# Nanobody design against the circadian clock protein KaiB

KaiB target sequence: MTADALSLRLYVAGDGPNSREAIANLEAIRRDYLAVPCEVEIIDVFETPQRALEEGVLLTPMLVVERAGSREMIVGSLSEPGRVLARIGLGRGAGP

Starting nanobody (both chains are numbered sequentially, without an antibody scheme): QVQLQESGGGLVQPGGSLRLSCAASGDIRSLFSLGWYRQSPGKQRELVATIYGEIPTNHVYSVKGRFTISRENAKNAWYLQMNSLKPEDTGVYYCHAKDYDRVDSWGQGTQVTVSS

Modelled complex:
């Protein structure tokens, strides 16, 4: 078992409906489905565009998942938690 | 619109700490975001930190790891813990909230001065 430094960075564009939906869904995924501690950030590209440029984020909402040096991007508002968890490799990995 | 009041500003030496408080006139669980902005002399107001739900974010890179935003629902308040203060942190700090109808609320501002 490696100590995974799971990092979640959600890029949003202002406070519009897509941004609010993505934030709410990320909070629910973190609270209800992630069993490990992780670093979570929300980045508003209108407030800090340099962060988005440095990571190559061209679409919002965008979730950047970083773990053990590997990196995955998930586009959209994260409306289906199971698909998000499957994409980041943290589905139902740990049993009781 | 909620009414917001900052407190906790002041004069501090470099390396010191301050804790800013924002008291709200209503239930902060009904707000979409809670935040802190600052404005240094001669500069535009900039976002320092925000909470969306229970997810805190530090937006200004130079404060990452030094400033922590937190909320206390029972007191209808949120806080900015500012550690390892530097002269460049000097400015007026404003608390901010946005509700689910996209209405912004601002405090009057509290002065933070970091000088040797």
């Amino acid at each position: 078992m490696t100590a995974d430094a799971l990092s979640l960075r959600l890029y949003v564009a202002g406070d519009g409906p897509n941004s609010r939906e993505a934030i709410a869904n990320l909070e629910a995924i973190r609270r209800d489905y992630l069993a490990v501690p992780c670093e979570v950030e929300i980045i508003d590209v209108f407030e800090t565009p340099q962060r988005a440029l440095e990571e190559g984020v061209l679409l919002t909402p965008m979730l950047v998942v970083e773990r053990a040096g590997s990196r995955e991007m998930i586009v959209g508002s994260l409306s289906e938690p199971g698909r998000v968890l499957a994409r980041i490799g943290l589905g139902r990995g740990a049993g009781p | 619109q909620v009414q917001l009041q900052e407190s906790g500003g002041g004069l501090v030496q470099p390396g010191g700490s301050l804790r800013l408080s924002c008291a709200a006139s209503g239930d902060i669980r009904s707000l979409f975001s809670l935040g802190w902005y600052r404005q240094s002399p001669g500069k535009q107001r900039e976002l320092v930190a925000t909470i969306y739900g229970e997810i805190p974010t530090n937006h200004v890179y130079s404060v990452k790891g030094r400033f922590t935003i937190s909320r206390e629902n029972a007191k209808n308040a949120w806080y900015l813990q500012m550690n390892s203060l530097k002269p460049e942190d000097t400015g007026v700090y404003y608390c901010h909230a946005k509700d689910y109808d996209r209405v912004d609320s601002w405090g009057q501002g509290t002065q933070v001065t970091v000088s040797s």

All structures and binding effects described here come from computation, and none is an experimental measurement.

## Candidate 1: R102L

R102L, in CDR3 of the starting nanobody, reduces predicted binding. The change swaps a long, positively charged side chain for a branched hydrophobic one. Neither version settles into a reliable position on KaiB, so no contact can account for the difference. The starting sequence remains the current lead.

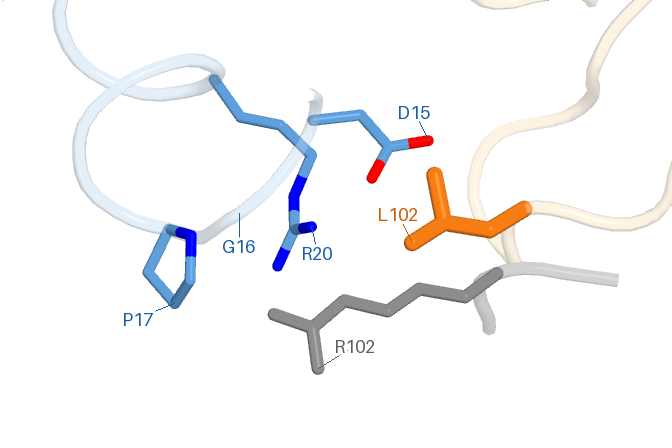
R102L is shown with target D15, G16, P17 and R20, with the old side chain in gray, the new one in orange and the target residues in blue. Each close-up shows one of several predicted models, with close polar atoms joined by dashes; the discussion ignores those that don't recur across predictions.

## Candidate 2: Y52Q

With Y52Q in CDR2, computed binding goes down. Glutamine can form hydrogen bonds, as tyrosine can, but lacks the broad aromatic face that packs against nonpolar surfaces. The placement of the nanobody is uncertain with either residue, leaving the cause open, and Y52 is kept.

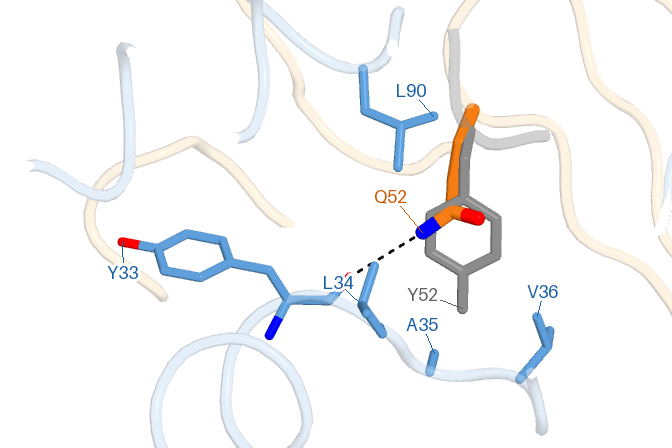
Y52Q is shown with target Y33, L34, A35, V36 and L90, with the old binder laid onto the new pose.

## Candidate 3: I55V

The CDR2 change I55V lowers predicted binding. Valine preserves the branching of isoleucine near the backbone but is one carbon shorter. Without a dependable model of either complex, the decline cannot be traced to lost packing. The current lead retains I55.

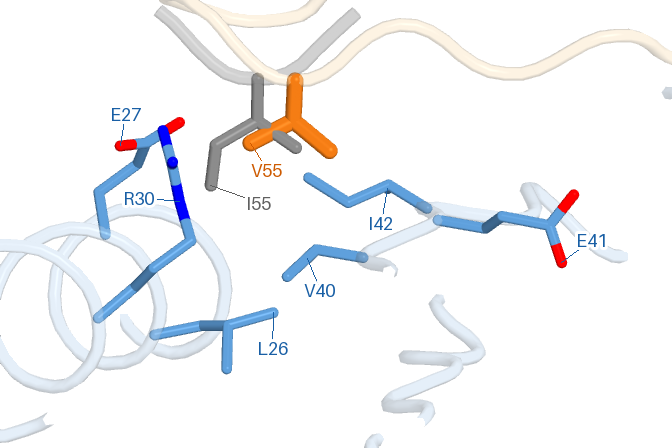
I55V is shown with target L26, E27, R30, V40, E41 and I42.

## Candidate 4: T57Y

Computed binding goes down when T57Y is introduced into CDR2. Both residues carry a hydroxyl, but tyrosine holds it at the end of a large ring, much farther from the backbone. The way the proteins meet stays unresolved, and the change is dropped without a structural explanation.

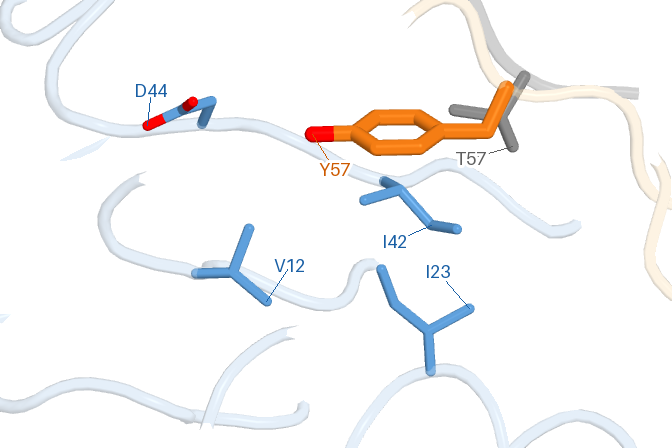
T57Y is shown with target V12, I23, I42 and D44, with the old binder laid onto the new pose.

## Candidate 5: H59F

For H59F, also in CDR2, predicted binding is reduced. Phenylalanine keeps an aromatic ring at this position while removing the nitrogens that let histidine form hydrogen bonds. Neither complex is defined well enough to show whether that matters, and the starting sequence is still the current lead.

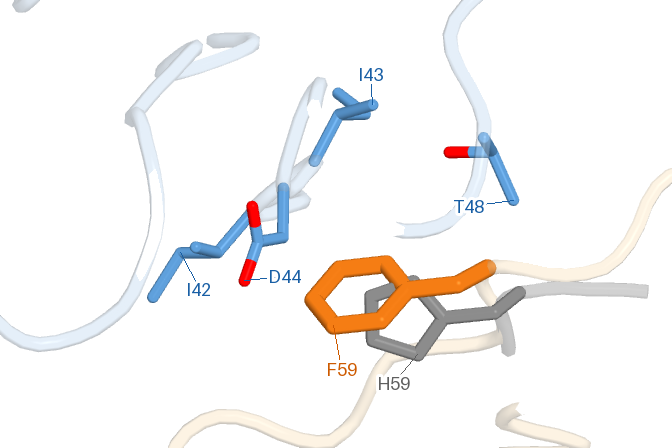
H59F is shown with target I42, I43, D44 and T48.

## Candidate 6: Y100L

Y100L in CDR3 improves predicted binding. With tyrosine the nanobody has no settled placement, whereas with leucine a defined complex emerges, in which L100 lightly brushes target D15 and R20. Such marginal contact is unlikely to supply the gain alone. One inference is that the smaller side chain lets CDR3 sit beside these residues, allowing the rest of the nanobody to engage. This candidate becomes the current lead.

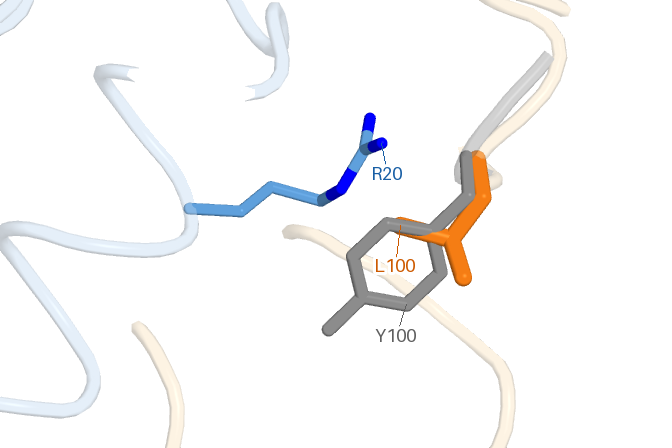
Y100L is shown with target R20, with the old binder laid onto the new pose.

## Candidate 7: F32M

Adding F32M in CDR1 makes computed binding go down. In the current lead, F32 rests against target G14, D15, R20 and I23, where a loop adjoins a helix. With methionine the complex is no longer reliably modelled. A flat, rigid ring probably covers this patch better than a flexible chain, even a hydrophobic one, and F32 stays.

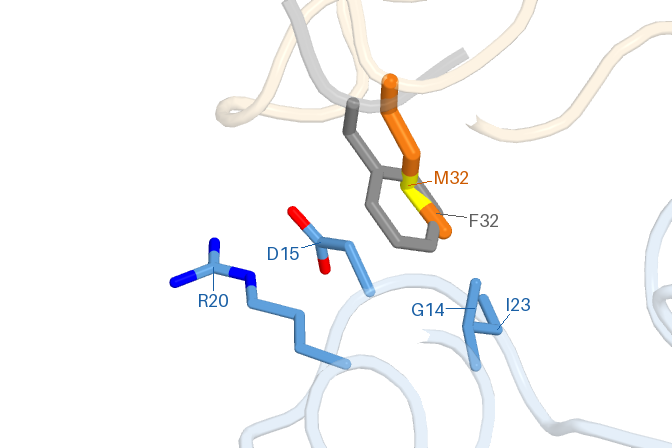
F32M is shown with target G14, D15, R20 and I23.

## Candidate 8: T50H

Predicted binding is greatly reduced by T50H in CDR2. The original threonine only grazes I42, on a target strand, yet with histidine the nanobody loses its defined placement. The space here may be too tight for a ring, which suggests that light contact need not mean spare room. The change is discarded.

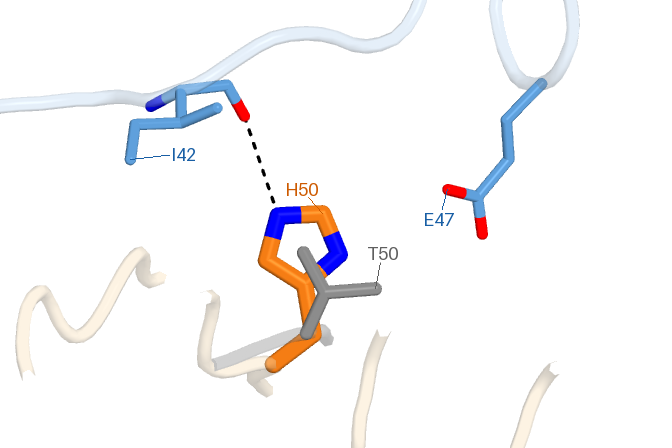
T50H is shown with target I42 and E47.

## Candidate 9: R102G

With R102G in CDR3, computed binding goes up by a large margin. R102 forms a salt bridge with D15 in a target loop, and G102 instead hydrogen-bonds to the same residue through its backbone. Giving up a charge pair may be worthwhile because glycine takes little space and permits backbone angles that other residues disfavor. This reading also fits candidate 1, where leucine removes the charge but keeps considerable bulk. The current lead is now Y100L/R102G.

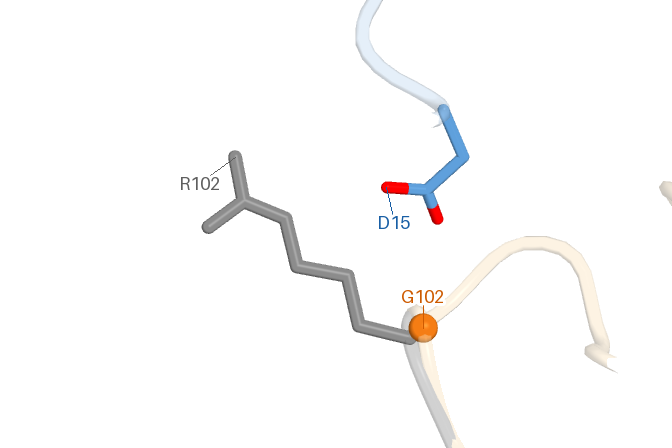
R102G is shown with target D15.

## Candidate 10: F32S

F32S sharply reduces predicted binding. Serine is small and polar, with little surface to replace the CDR1 ring lying against target G14, D15, R20 and I23, and no trustworthy complex remains. Together with the methionine result, this suggests that the patch needs broad, well-shaped nonpolar cover. F32 is retained.

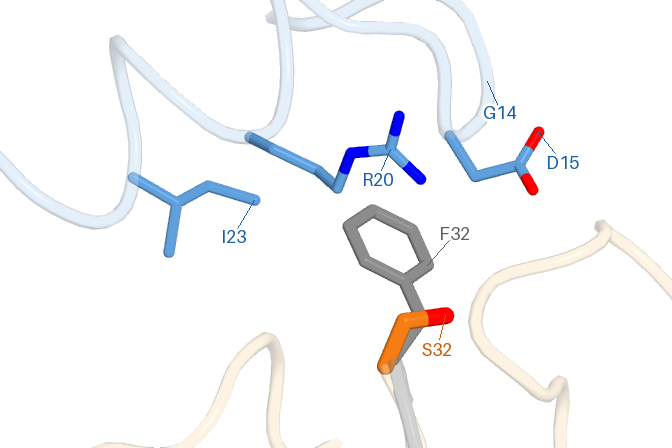
F32S is shown with target G14, D15, R20 and I23, with the variant laid onto the earlier design's pose.

## Candidate 11: E54Y

Predicted binding is essentially unchanged by E54Y in nanobody CDR2. The glutamate uses its backbone to hydrogen-bond to E27 and R30 on a target helix, and tyrosine keeps the bond to E27 but not the one to R30. Because these interactions run through the main chain, the side chain may matter relatively little. With no clear gain, the current lead keeps its glutamate.

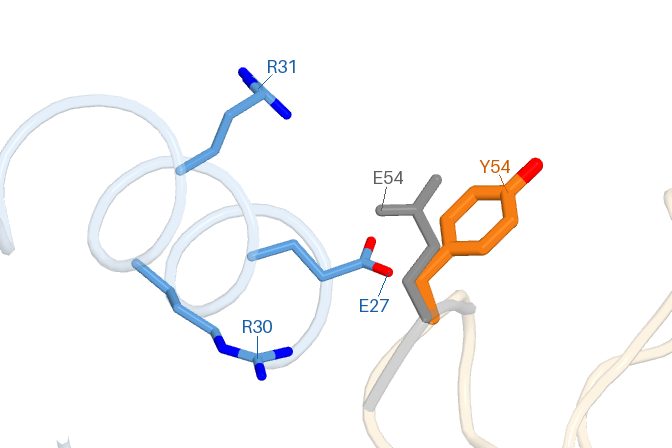
Nanobody E54Y is shown with target E27, R30 and R31.

## Candidate 12: G53T

Computed binding goes down steeply with G53T. This CDR2 glycine makes only slight contact with target E27, but threonine in its place leaves the docking uncertain. A branched side chain could crowd the target helix or restrict a backbone shape that glycine allows. The change is not carried forward.

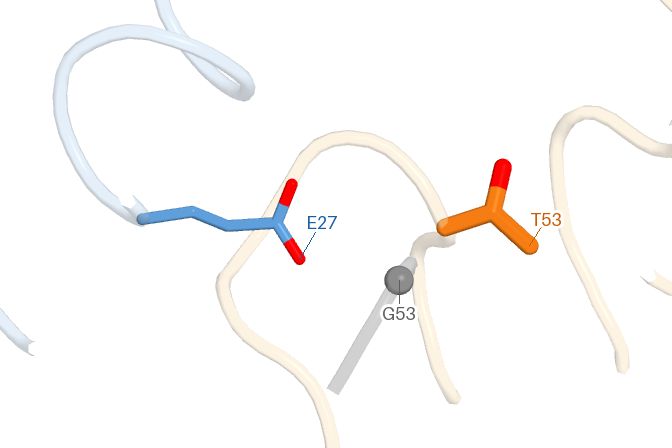
G53T is shown with target E27, with the variant laid onto the earlier design's pose.

## Candidate 13: I55L

I55L causes a large reduction in predicted binding. From CDR2, isoleucine spans two parts of the target, touching L26 and E27 on the helix and V40, E41 and I42 on the strand. Leucine reaches only E27 and R30, and nanobody H59 also loses its packing against target T48.

Since the two residues are isomers, shape is the likely cause: moving the branch appears to spoil the fit between helix and strand. The earlier decline with valine hints that length matters too, although that comparison lacks a reliable structure. I55 stays.

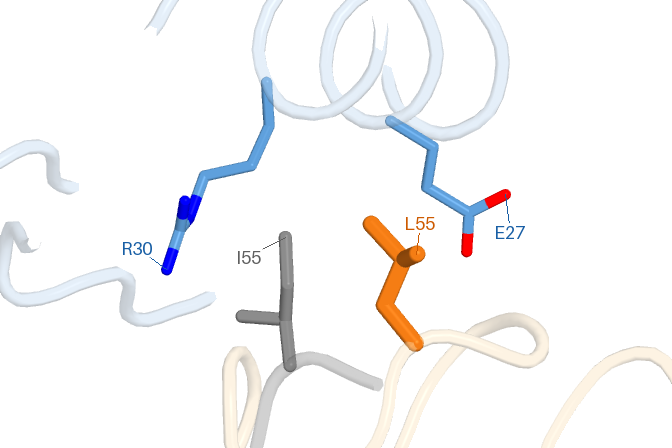
I55L is shown with target E27 and R30, with the old binder laid onto the new pose.

## Candidate 14: G53W

When G53W is made in CDR2, computed binding goes down substantially. The faint contact between glycine and target E27 gives way to a complex with no dependable arrangement. Threonine and tryptophan differ widely in size and chemistry yet fare similarly, which points to a need for glycine's compactness or flexibility. The current lead keeps G53.

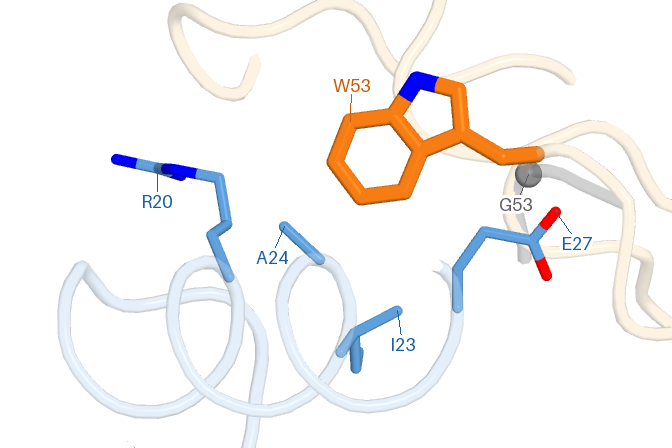
G53W is shown with target R20, I23, A24 and E27.

## Candidate 15: G102L

For G102L in CDR3, predicted binding is much reduced. Glycine hydrogen-bonds through its backbone to target D15, whereas the leucine variant cannot be placed with any certainty. Leucine adds bulk near an acidic residue without offering a compensating charge, which may explain why it trails both arginine and glycine. G102 is kept.

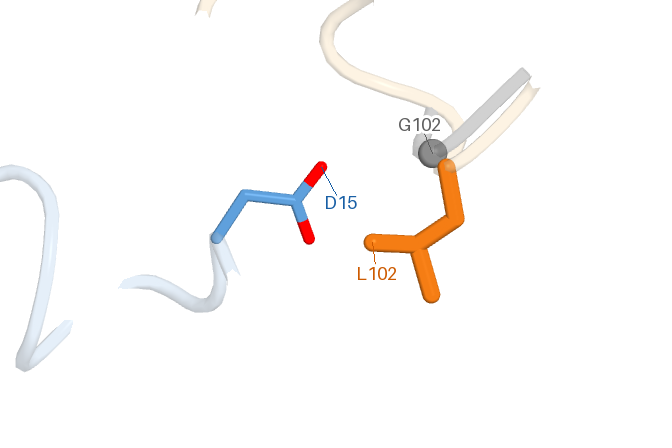
G102L is shown with target D15.

## Candidate 16: N58D

The CDR2 change N58D sends computed binding far down. Asparagine lies at the edge of contact with target E41 and R51, and with aspartate the modelled complex loses definition. The size is nearly the same, so the new negative charge near E41 or the loss of a hydrogen-bond donor may be responsible. These light contacts do not settle the question, and N58 remains.

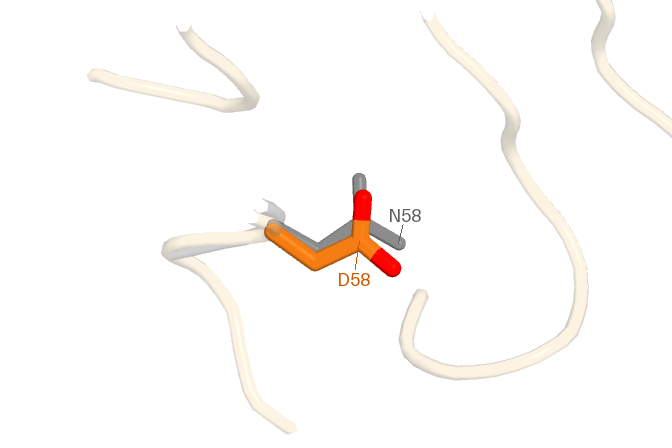
N58D is shown alone, as no target residue is close enough to be drawn.

## Candidate 17: T50M

Predicted binding is strongly reduced with T50M. Threonine skims target I42, while methionine makes no consistent contact with KaiB. The backbone hydrogen bond from nanobody G102 to target D15 also disappears, suggesting that the disturbance spreads beyond CDR2. As with histidine, a larger residue seems to fit poorly here, and the change is dropped.

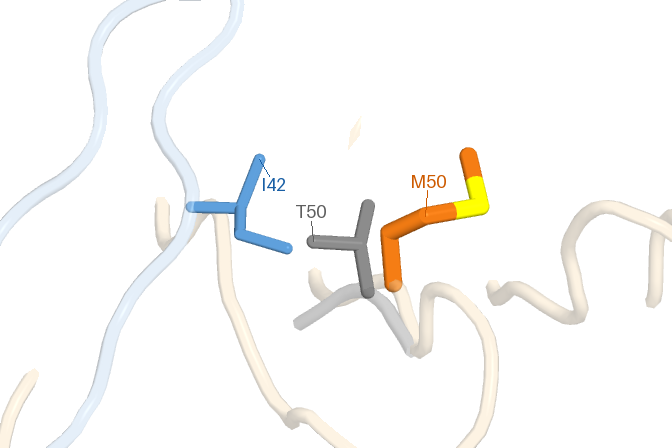
T50M is shown with target I42.

## Candidate 18: S33R

Computed binding goes up with S33R in CDR1. Serine has no lasting contact with the target, but arginine forms a salt bridge with E47 in a target loop. Its length and positive charge plausibly let it reach an acidic group that serine cannot use. Nanobody K98 also gains a salt bridge with target D15, while the G102 backbone bond to D15 is lost, so the benefit may partly reflect this rearrangement. The current lead becomes S33R/Y100L/R102G.

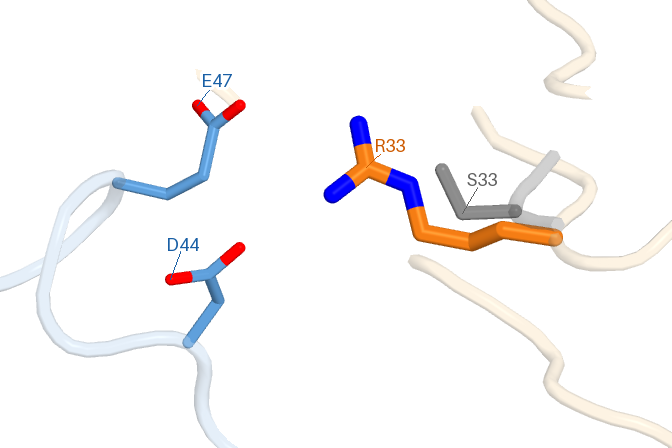
S33R is shown with target D44 and E47.

## Candidate 19: Y52T

Y52T in CDR2 markedly reduces predicted binding. Both residues pack against target I23 and I42, but other contacts deteriorate. Nanobody L47 no longer packs against target E47, nanobody I55 loses target R30, and nanobody K98 loses its salt bridge with target D15. Nanobody E54 also comes close to the like-charged target E27.

The tyrosine ring may therefore hold the nanobody in an orientation that a smaller residue cannot maintain, an idea compatible with the decline for glutamine. Y52 is retained.

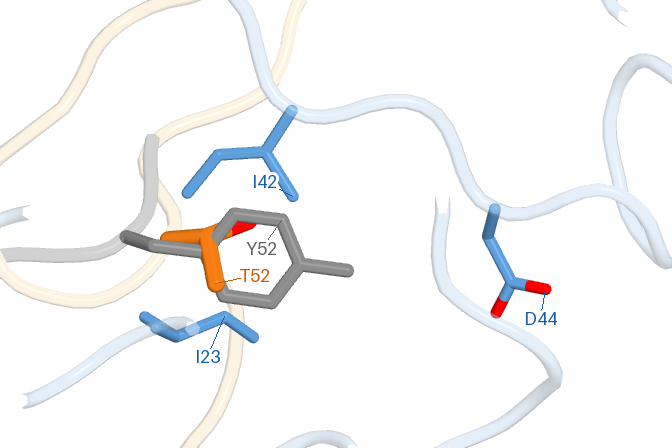
Y52T is shown with target I23, I42 and D44.

## The final design and what KaiB favors

The best design overall is candidate 18, carrying S33R/Y100L/R102G. Its predicted binding is greatly improved over the start, and its modelled interface is well defined.

Final nanobody sequence: QVQLQESGGGLVQPGGSLRLSCAASGDIRSLFRLGWYRQSPGKQRELVATIYGEIPTNHVYSVKGRFTISRENAKNAWYLQMNSLKPEDTGVYYCHAKDLDGVDSWGQGTQVTVSS

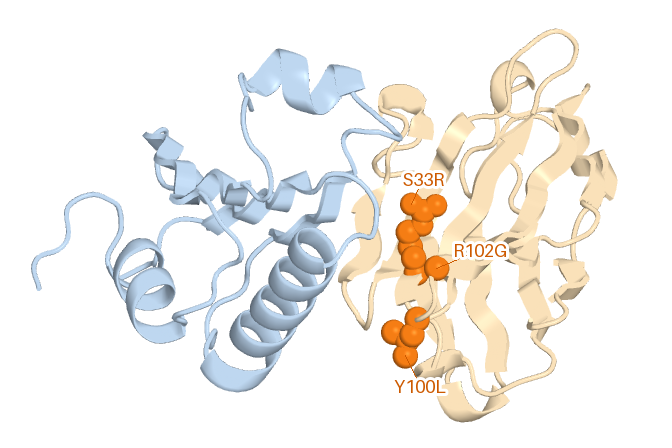
The whole final complex is shown with the target in pale blue, the nanobody in pale orange and the side chains that differ from the start as orange spheres.

The predictions favor closely fitted nonpolar side chains against the target helix and neighboring strand. Nanobody F32 covers target D15, R20 and I23, and nanobody Y52 lies across target I23 and I42, with an aromatic ring preferred at both positions. Nanobody I55 fits against target L26, E27, R30 and V40 through I42, where isoleucine outperforms even its closest relatives.

Around this core, the models pair acidic target residues with positive charges: nanobody R33 with target E47, K98 with target D15, and framework K64 with target E39. Framework Y37 and Y61 hydrogen-bond to target E47 and E54, respectively. Of these pairings, only the one at R33 is probed by a direct change. Nanobody T57 hydrogen-bonds to the backbone of target I42, and nanobody H59 packs against target T48. The backbones of nanobody E54, N58 and L100 bond to target R30, R51 and R20, respectively.

Elsewhere on the nanobody, the predictions favor limited bulk: glycine at 53 and 102, threonine at 50, and leucine over tyrosine at 100. They argue against enlarging those residues, placing a negative charge at 58, or giving up the shapes of F32, Y52 and I55.